The target is a DUF3822 family protein: MPVAYNIHPAFTVDDETLLETDLTACHLLVLVGSGTFSYVVYEPVAKKFLALKSYHFQPQKIALADLEMIEEVFEVDKLLFTAFRSVLLAFDTGSGVLVPQQYFNAGLKKDYLHLVQPEKVQEAVLSDLIYGQPFVNVYSLDKDLVGFLRKEFSSDLVIHASSALLLAYPMDFDFNNEKGIAFVEVQRNAITITIYKAGKLLIHQEAEYQSGLDVVYTVVNTLRLLGMDEKEVKVKLSGALVKDNAVYQEMYKFIPNLEWAQRLPGFSYISKMQEIPGYYFHNLYALALCV

The starting design is a helical minibinder of 82 residues: DEIEEMKEWIEQLASNELFEIGREIISGGGRREAEEEFEELLEAAVELVRKVFGIDDEDEIEEIEEELFPAFVFSVLFGLQQ

Backbone model:
Amino acid sequence: MPVAYNIHPAFTVDDETLLETDLTACHLLVLVGSGTFSYVVYEPVAKKFLALKSYHFQPQKIALADLEMIEEVFEVDKLLFTAFRSVLLAFDTGSGVLVPQQYFNAGLKKDYLHLVQPEKVQEAVLSDLIYGQPFVNVYSLDKDLVGFLRKEFSSDLVIHASSALLLAYPMDFDFNNEKGIAFVEVQRNAITITIYKAGKLLIHQEAEYQSGLDVVYTVVNTLRLLGMDEKEVKVKLSGALVKDNAVYQEMYKFIPNLEWAQRLPGFSYISKMQEIPGYYFHNLYALALCV
Amino acid sequence: DEIEEMKEWIEQLASNELFEIGREIISGGGRREAEEEFEELLEAAVELVRKVFGIDDEDEIEEIEEELFPAFVFSVLFGLQQ
Repeated sequence: MPVAYNIHPAFTVDDETLLETDLTACHLLVLVGSGTFSYVVYEPVAKKFLALKSYHFQPQKIALADLEMIEEVFEVDKLLFTAFRSVLLAFDTGSGVLVPQQYFNAGLKKDYLHLVQPEKVQEAVLSDLIYGQPFVNVYSLDKDLVGFLRKEFSSDLVIHASSALLLAYPMDFDFNNEKGIAFVEVQRNAITITIYKAGKLLIHQEAEYQSGLDVVYTVVNTLRLLGMDEKEVKVKLSGALVKDNAVYQEMYKFIPNLEWAQRLPGFSYISKMQEIPGYYFHNLYALALCV
Repeated sequence: DEIEEMKEWIEQLASNELFEIGREIISGGGRREAEEEFEELLEAAVELVRKVFGIDDEDEIEEIEEELFPAFVFSVLFGLQQ
């Protein structure tokens, strides 16, 4: 019996501008998350996002199920076969370790990563230089998933999604706050917390969570380990959240200076895309900083 | 001093894992298991510093461990307070 392939996107946002634009002059910015496959079409001269699609899959017990679902997307989404100027492949699966560039050795990529992460049998270990910053982001991806997407898009442009966010965070108006600022990117099963004080990066880490209260504990305890007070630090929240989400509700109770991440300055969006809260696809829009 | 900067970076990188080790002790998760996790993490951190800087002198390696140990213990003790 053939498996039914009724994949429908959770978000589809475009207008006639997409049909009126030479897509060979545009970038396709792709983001693969845990149980998600999303993309935007980005026009770099106008710095304008022309289309957005996001596919949400049912939670799976193994990573191979996500690859199977992504293969089904290619059966139904014809835009993916367009000859774009380039295709950027960003992954939000797994976490990266930021290694100071001055003692980064490419032969030791696994050693840095596996200080705090278990080794995986089918891993591809990659690294991203963070432009203008003295860090290399080292991370692990599923070899089969990366191999499939590189082949289907004929693209070698691979990053971890956090590398794009690290380029985005210094653009925040509160970046140089002397009391500190914490950026919290929320995914289905994990958060990524990135903390700065007076423009200096202090920590960048992923933590798994099961409840909204787990997220509050992680944020507060991480701040306290750095000698910072959650009552004084500004916290910026981003990710696929709505106001009745348990993570937001618990954070709102305990974090007095909680704000939603704002859209990146200097970009424009088709009007339908502006109806989506800017914080929701913050990680996806940030990919434009990498092309 | 590059070695000092790397040790500070390692302390930050390991801090959340060390905090969780402290929480395991409080929750009754087994002190022996937590001690093994601590020792493995400290040993891996020392080995990483050794590899990055090409250090073969056993006295120098021991000094690295002696400098990392108090910071690692501090992170565990912070977890115990939870």

The site has two patches. One joins a strand (V97 to P100), a loop carrying Y103 and a helix bearing Y112, L115 and V116. The other pairs strand residues L202, I203 and Q205 with a helix presenting N221, L225 and L226. Below, residues numbered up to 82 are the binder's, and higher numbers are the target's. All structures and outcomes are computed, with no experiment behind them. Each design mutates the template, meaning the best design so far.

What does L13G + F19Y + A45L do to binding? Written out, the mutations are L13->G + F19->Y + A45->L: L13 sits against V97, L115 and V116, F19 rests on N221, and A45 grazes L115. Predicted binding becomes far weaker, with no reliable placement on the target. Glycine may destabilize the first helix, though the other mutations could share the blame.

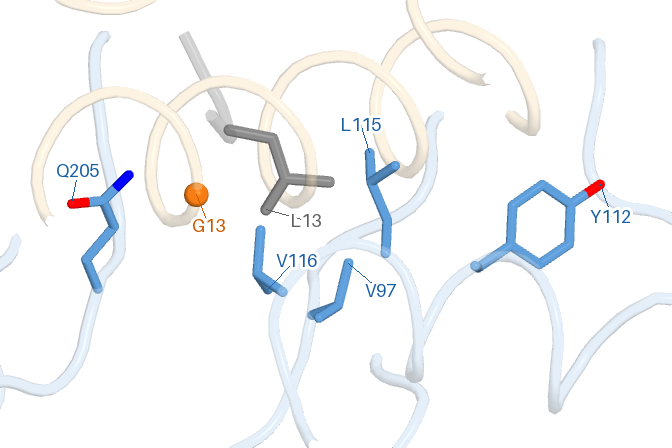
L13->G is overlaid on the template's pose near V97, L115 and V116, with the old side chain gray, the new residue orange and target residues blue. In every panel, a dashed line is a polar contact in that particular model; the text follows the consensus of the predictions, so the two can differ.

A44 brushes L115, L48 lies against D111 and Y112, and F78 meets R224 and L225. Would A44->F + L48->R + F78->W make a stronger or weaker binder? Far weaker, in the prediction, and no trustworthy complex emerges. A charge at position 48 or the larger rings may fit poorly.

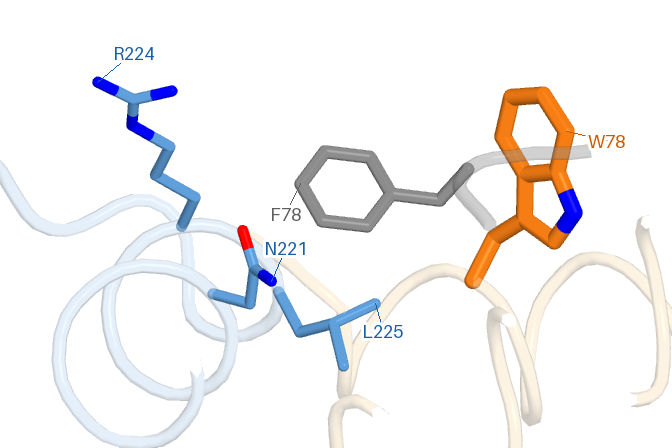
F78->W is overlaid on the template's pose beside N221, R224 and L225.

Does E5->L + L48->N + V52->I + F78->Y improve affinity? Besides changing L48 and F78 again, it replaces E5, which hydrogen-bonds to Q102, and V52, which touches Y103 and Y112. Predicted affinity drops sharply, leaving the binding geometry uncertain. One plausible cost is trading leucine's greasy surface for a short, polar asparagine.

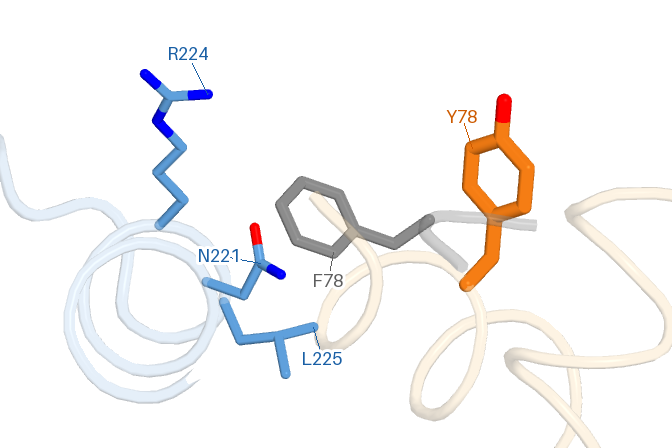
F78->Y is overlaid on the template's pose beside N221, R224 and L225.

N16 and A44 only skim the target, F19 rests on N221, and K51 touches L108 and forms a salt bridge with D111. Is N16->E + F19->R + A44->L + K51->Y bad news? Yes, predicted binding is much worse, with no dependable pose. Tyrosine cannot keep the salt bridge, and the new charges may be costly to bury.

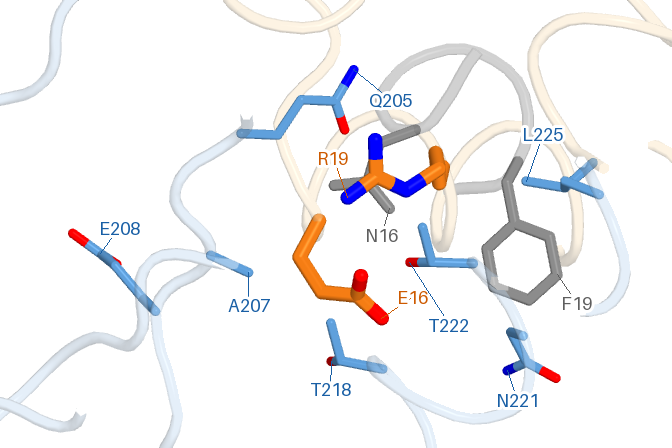
F19->R + N16->E is overlaid on the template's pose near Q205, N221 and L225.

What follows from A14->L + A44->K, where the alanines hardly reach V116 and L115, respectively? Predicted binding becomes stronger, and this design becomes the template. L14 presses against L115, while K44 hydrogen-bonds to the backbone of H114. Both longer side chains seem to span gaps that alanine leaves open. Elsewhere, N16 gains a hydrogen bond to Q205.

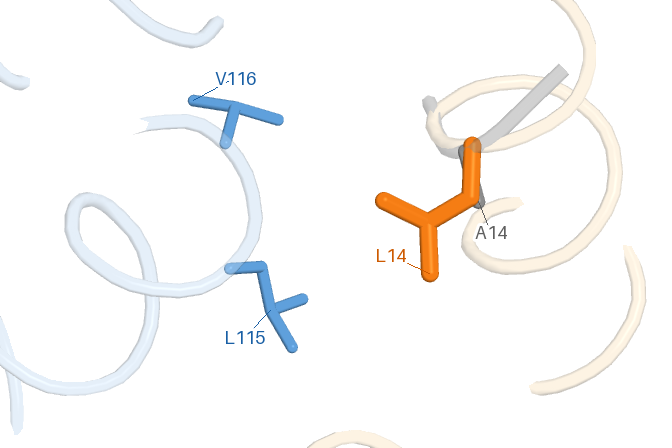
A14->L is shown with L115 and V116.

M6 leans on Y103, E20 grazes Y217, and F78 touches L225. Is the binder stronger or weaker with M6->K + E20->L + F78->Q? It is predicted to be far weaker. Q78 still meets L225, but K6 and L20 find no lasting partner, and W9 loses its hydrogen bond to the backbone of L98. Lysine may unsettle the aromatic region around Y103.

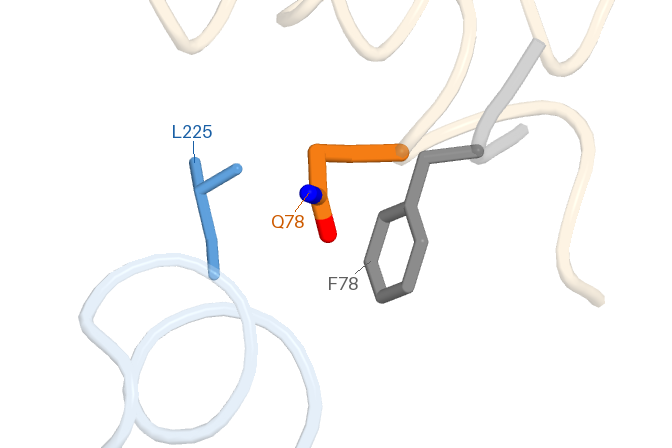
F78->Q is shown with L225.

N16 hydrogen-bonds to Q205, and L48 nestles among D111, Y112 and L115. Does N16->I + L48->M raise affinity? No, computed affinity falls. I16 reaches I203, Q205 and T222, and M48 keeps leucine's partners, but W9 and V52 both slip off Y112. Those indirect losses may outweigh the local gain.

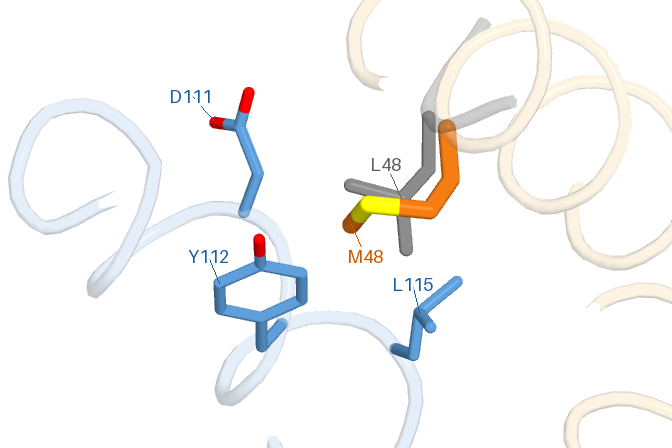
L48->M is shown with D111, Y112 and L115.

Does E2->D + L14->S + L48->A spell trouble, given that E2 skims Y103 and both leucines touch L115? Yes, modelled binding is far worse, and the binder has no convincing placement. Shrinking both leucines probably strips hydrophobic cover from the target's helix.

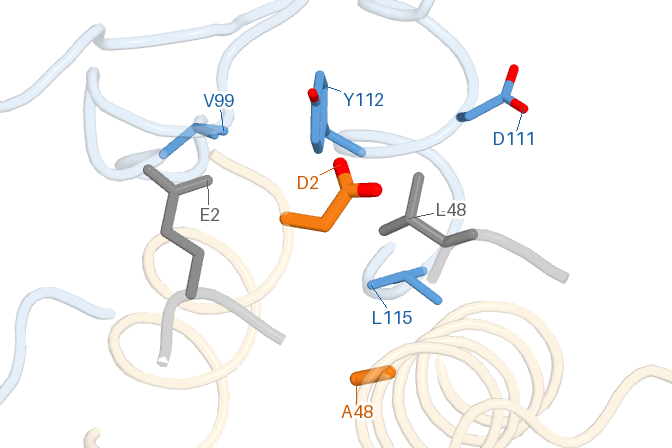
L48->A + E2->D is overlaid on the template's pose with V99, D111, Y112 and L115.

L14 contacts L115, S15 brushes L225, and R23 hydrogen-bonds to Y217. How does L14->F + S15->T + R23->Y affect binding? It becomes much weaker in the prediction. F14 keeps L115 and T15 meets L225, but Y23 lets go of Y217 and W9 leaves Y103. These shifts do not clearly explain so large a drop.

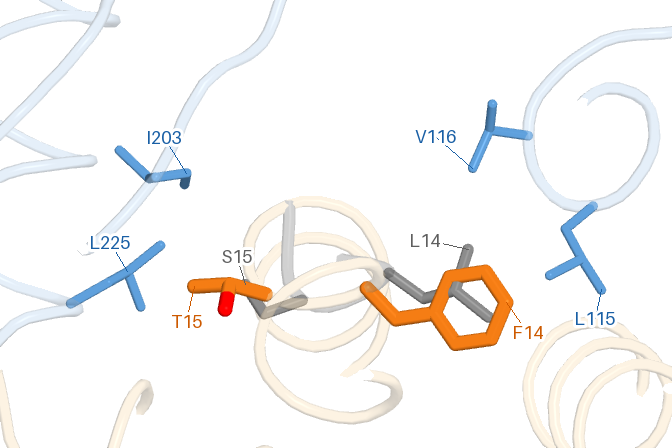
L14->F + S15->T is shown with L115, V116, I203 and L225.

M6 touches Y103, Q12 hydrogen-bonds to the backbone of L202, and F78 rests on L225. Would M6->F + Q12->E + F78->H bind more strongly or more weakly? More strongly, by the prediction, and all three mutations enter the template. F6 contacts both Y103 and Y112, while E12 and H78 have no stable partners. A ring that meets both tyrosines is a plausible source of the gain, though it is never tested alone.

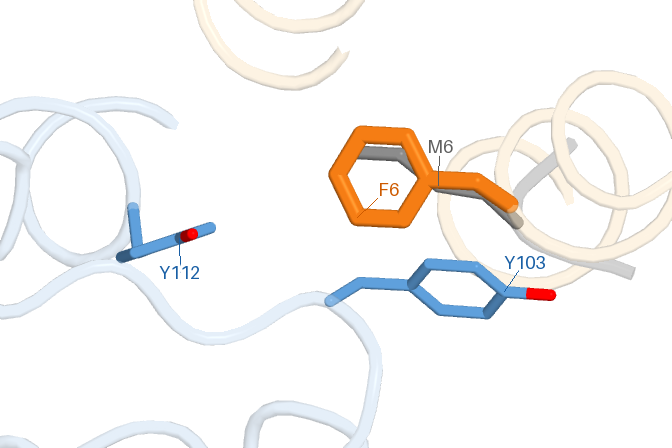
M6->F is shown with Y103 and Y112.

Does affinity improve with E12->R + S15->L + R23->Q + F74->D, at positions that currently have no firm hold on the target? Yes, predicted affinity improves, making this the template. R12 hydrogen-bonds to the backbone of L202 and lies against L202 and L226, and L15 settles among I203, L225 and L226. Q23 and D74 remain unengaged, so better coverage of this hydrophobic patch is the likely reason.

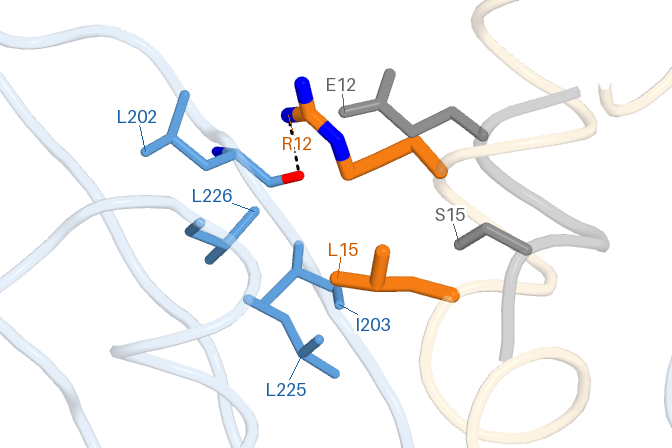
E12->R + S15->L is shown with L202, I203, L225 and L226.

E2 touches Y103, and F19 meets N221 and L225. W9 lies along V97 to P100, touches Y112 and hydrogen-bonds to the backbone of L98. Is E2->Q + W9->A + F19->Y bad for binding? Yes, the predicted loss is large. Q2 and Y19 keep their predecessors' contacts, and Y19 adds a hydrogen bond to Y217, but A9 reaches only P100. Losing tryptophan's broad ring probably matters most.

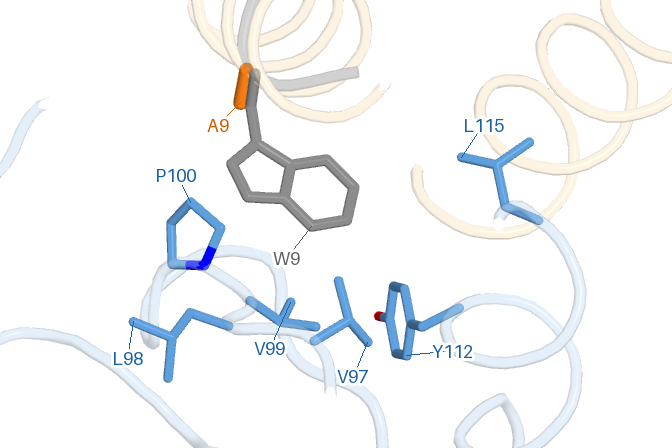
W9->A is shown with V97 to P100, Y112 and L115.

With F19 against N221 and L225, and V52 against Y112, what is the effect of F19->L + V52->A? Computed binding becomes far weaker. L19 holds only L225, and A52 merely grazes L108. The smaller side chains appear to leave both patches underfilled.

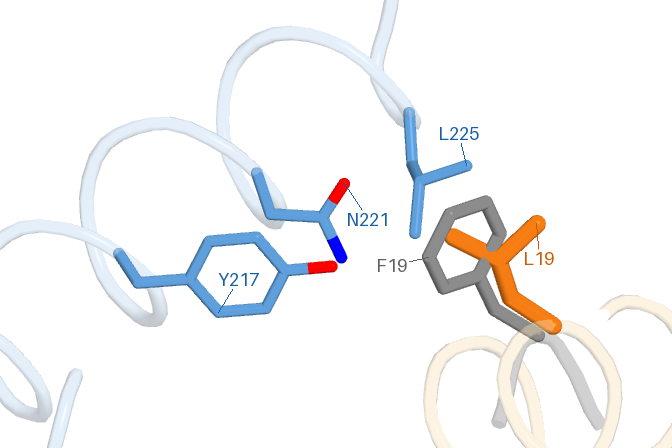
F19->L is shown with Y217, N221 and L225.

R12 engages L202 and L226, while L13 touches V97, L115 and V116. Is R12->I + L13->A stronger or weaker? Neither: predicted binding is comparable, and the template stays. I12 contacts I203, A13 retains the backbone hydrogen bond to Q205, and W9 picks up L115. The leucine side chain at position 13 looks dispensable, perhaps because W9 partly covers for it.

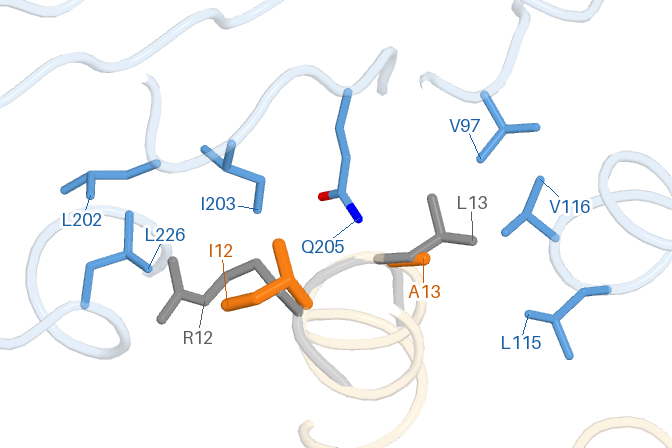
R12->I + L13->A is shown with V97, L115, L202, I203 and Q205.

W9 covers the V97 strand, N16 hydrogen-bonds to Q205 and T222, F19 meets N221 and L225, and L41 skims L115. Does W9->A + N16->L + F19->Y + L41->Y improve affinity? No, it is expected to drop. L16 touches Q205 and T222, and Y19 hydrogen-bonds to N221, but A9 again keeps only P100. The new contacts apparently cannot replace the tryptophan.

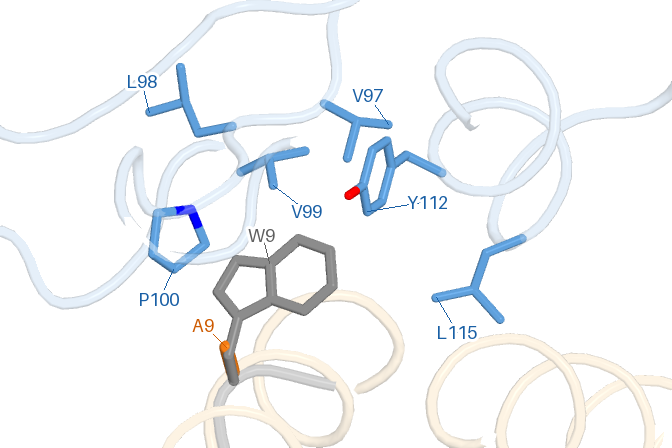
W9->A is shown beside V97 to P100, Y112 and L115.

L13 and N16 still hold the partners just described, and H78 has no consistent one. Is L13->A + N16->L + H78->Q bad news? No, it is good news for predicted binding, and this becomes the template. A13 keeps its backbone bond to Q205, L16 rests on Q205, and Q78 stays free. L14 gains V116 and K44 gains L115, suggesting that the binder settles more snugly against that helix.

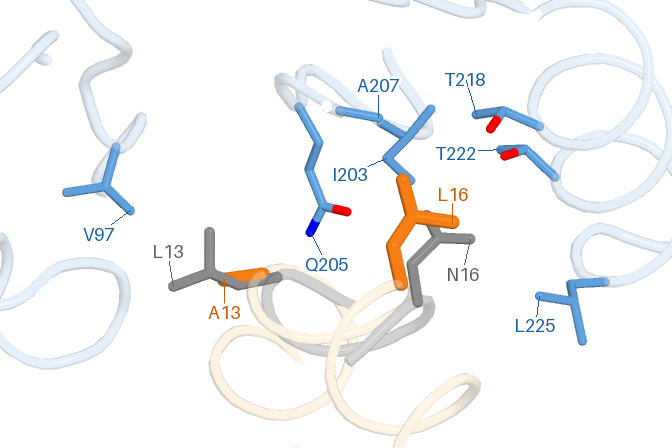
N16->L + L13->A is shown with V97, I203, Q205 and T222.

E2 touches Y103 and hydrogen-bonds to it through backbone, while A45 brushes L115. What does E2->Q + A45->G change? Predicted binding stays about the same, so neither mutation is kept. Q2 and G45 make the same contacts, which suggests that the charge at position 2 matters little.

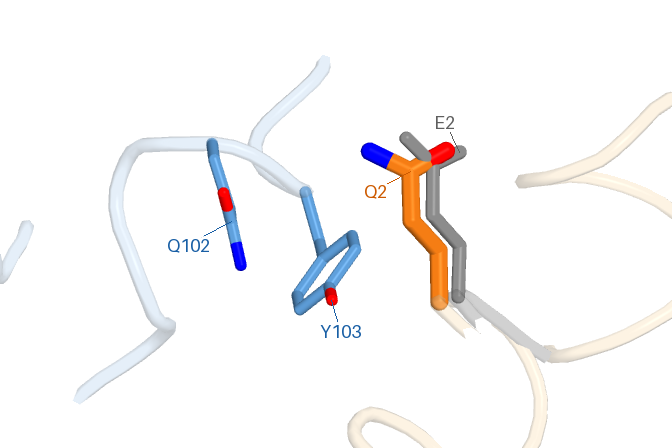
E2->Q is shown with Q102 and Y103.

The best design carries M6->F + Q12->R + L13->A + A14->L + S15->L + N16->L + R23->Q + A44->K + F74->D + F78->Q. Its interface is modelled with confidence, and it is predicted to bind far better than the start: DEIEEFKEWIERALLLELFEIGQEIISGGGRREAEEEFEELLEKAVELVRKVFGIDDEDEIEEIEEELFPAFVDSVLQGLQQ

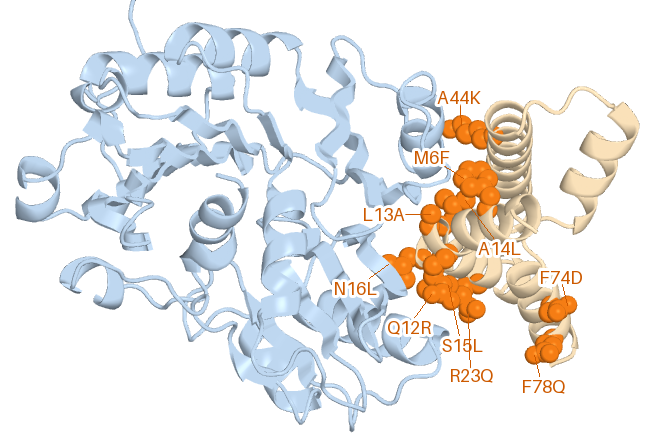
The final complex shows the target in pale blue and the binder in pale orange, with side chains that differ from the start as orange spheres.

The predictions favor a first helix that covers both patches. On one, they favor tryptophan at 9 along the V97 strand, phenylalanine at 6 against Y103 and Y112, and leucine at 14 on L115 and V116. On the other, they favor leucine at 15 among I203, L225 and L226, phenylalanine at 19, and arginine at 12 reaching the backbone of L202. Alanine at 13 and leucine at 16 work well together beside Q205. The second helix adds hydrophobic L48 and V52 against Y112, with lysines at 44 and 51 reaching the H114 backbone and D111.

Because the mutations come in groups, these preferences are inferences. Still, every design that replaces W9, L14, F19, L48 or V52 is predicted to bind worse, even when the swap is conservative. The predictions argue especially against shrinking those side chains or putting a charge at 6, 19 or 48.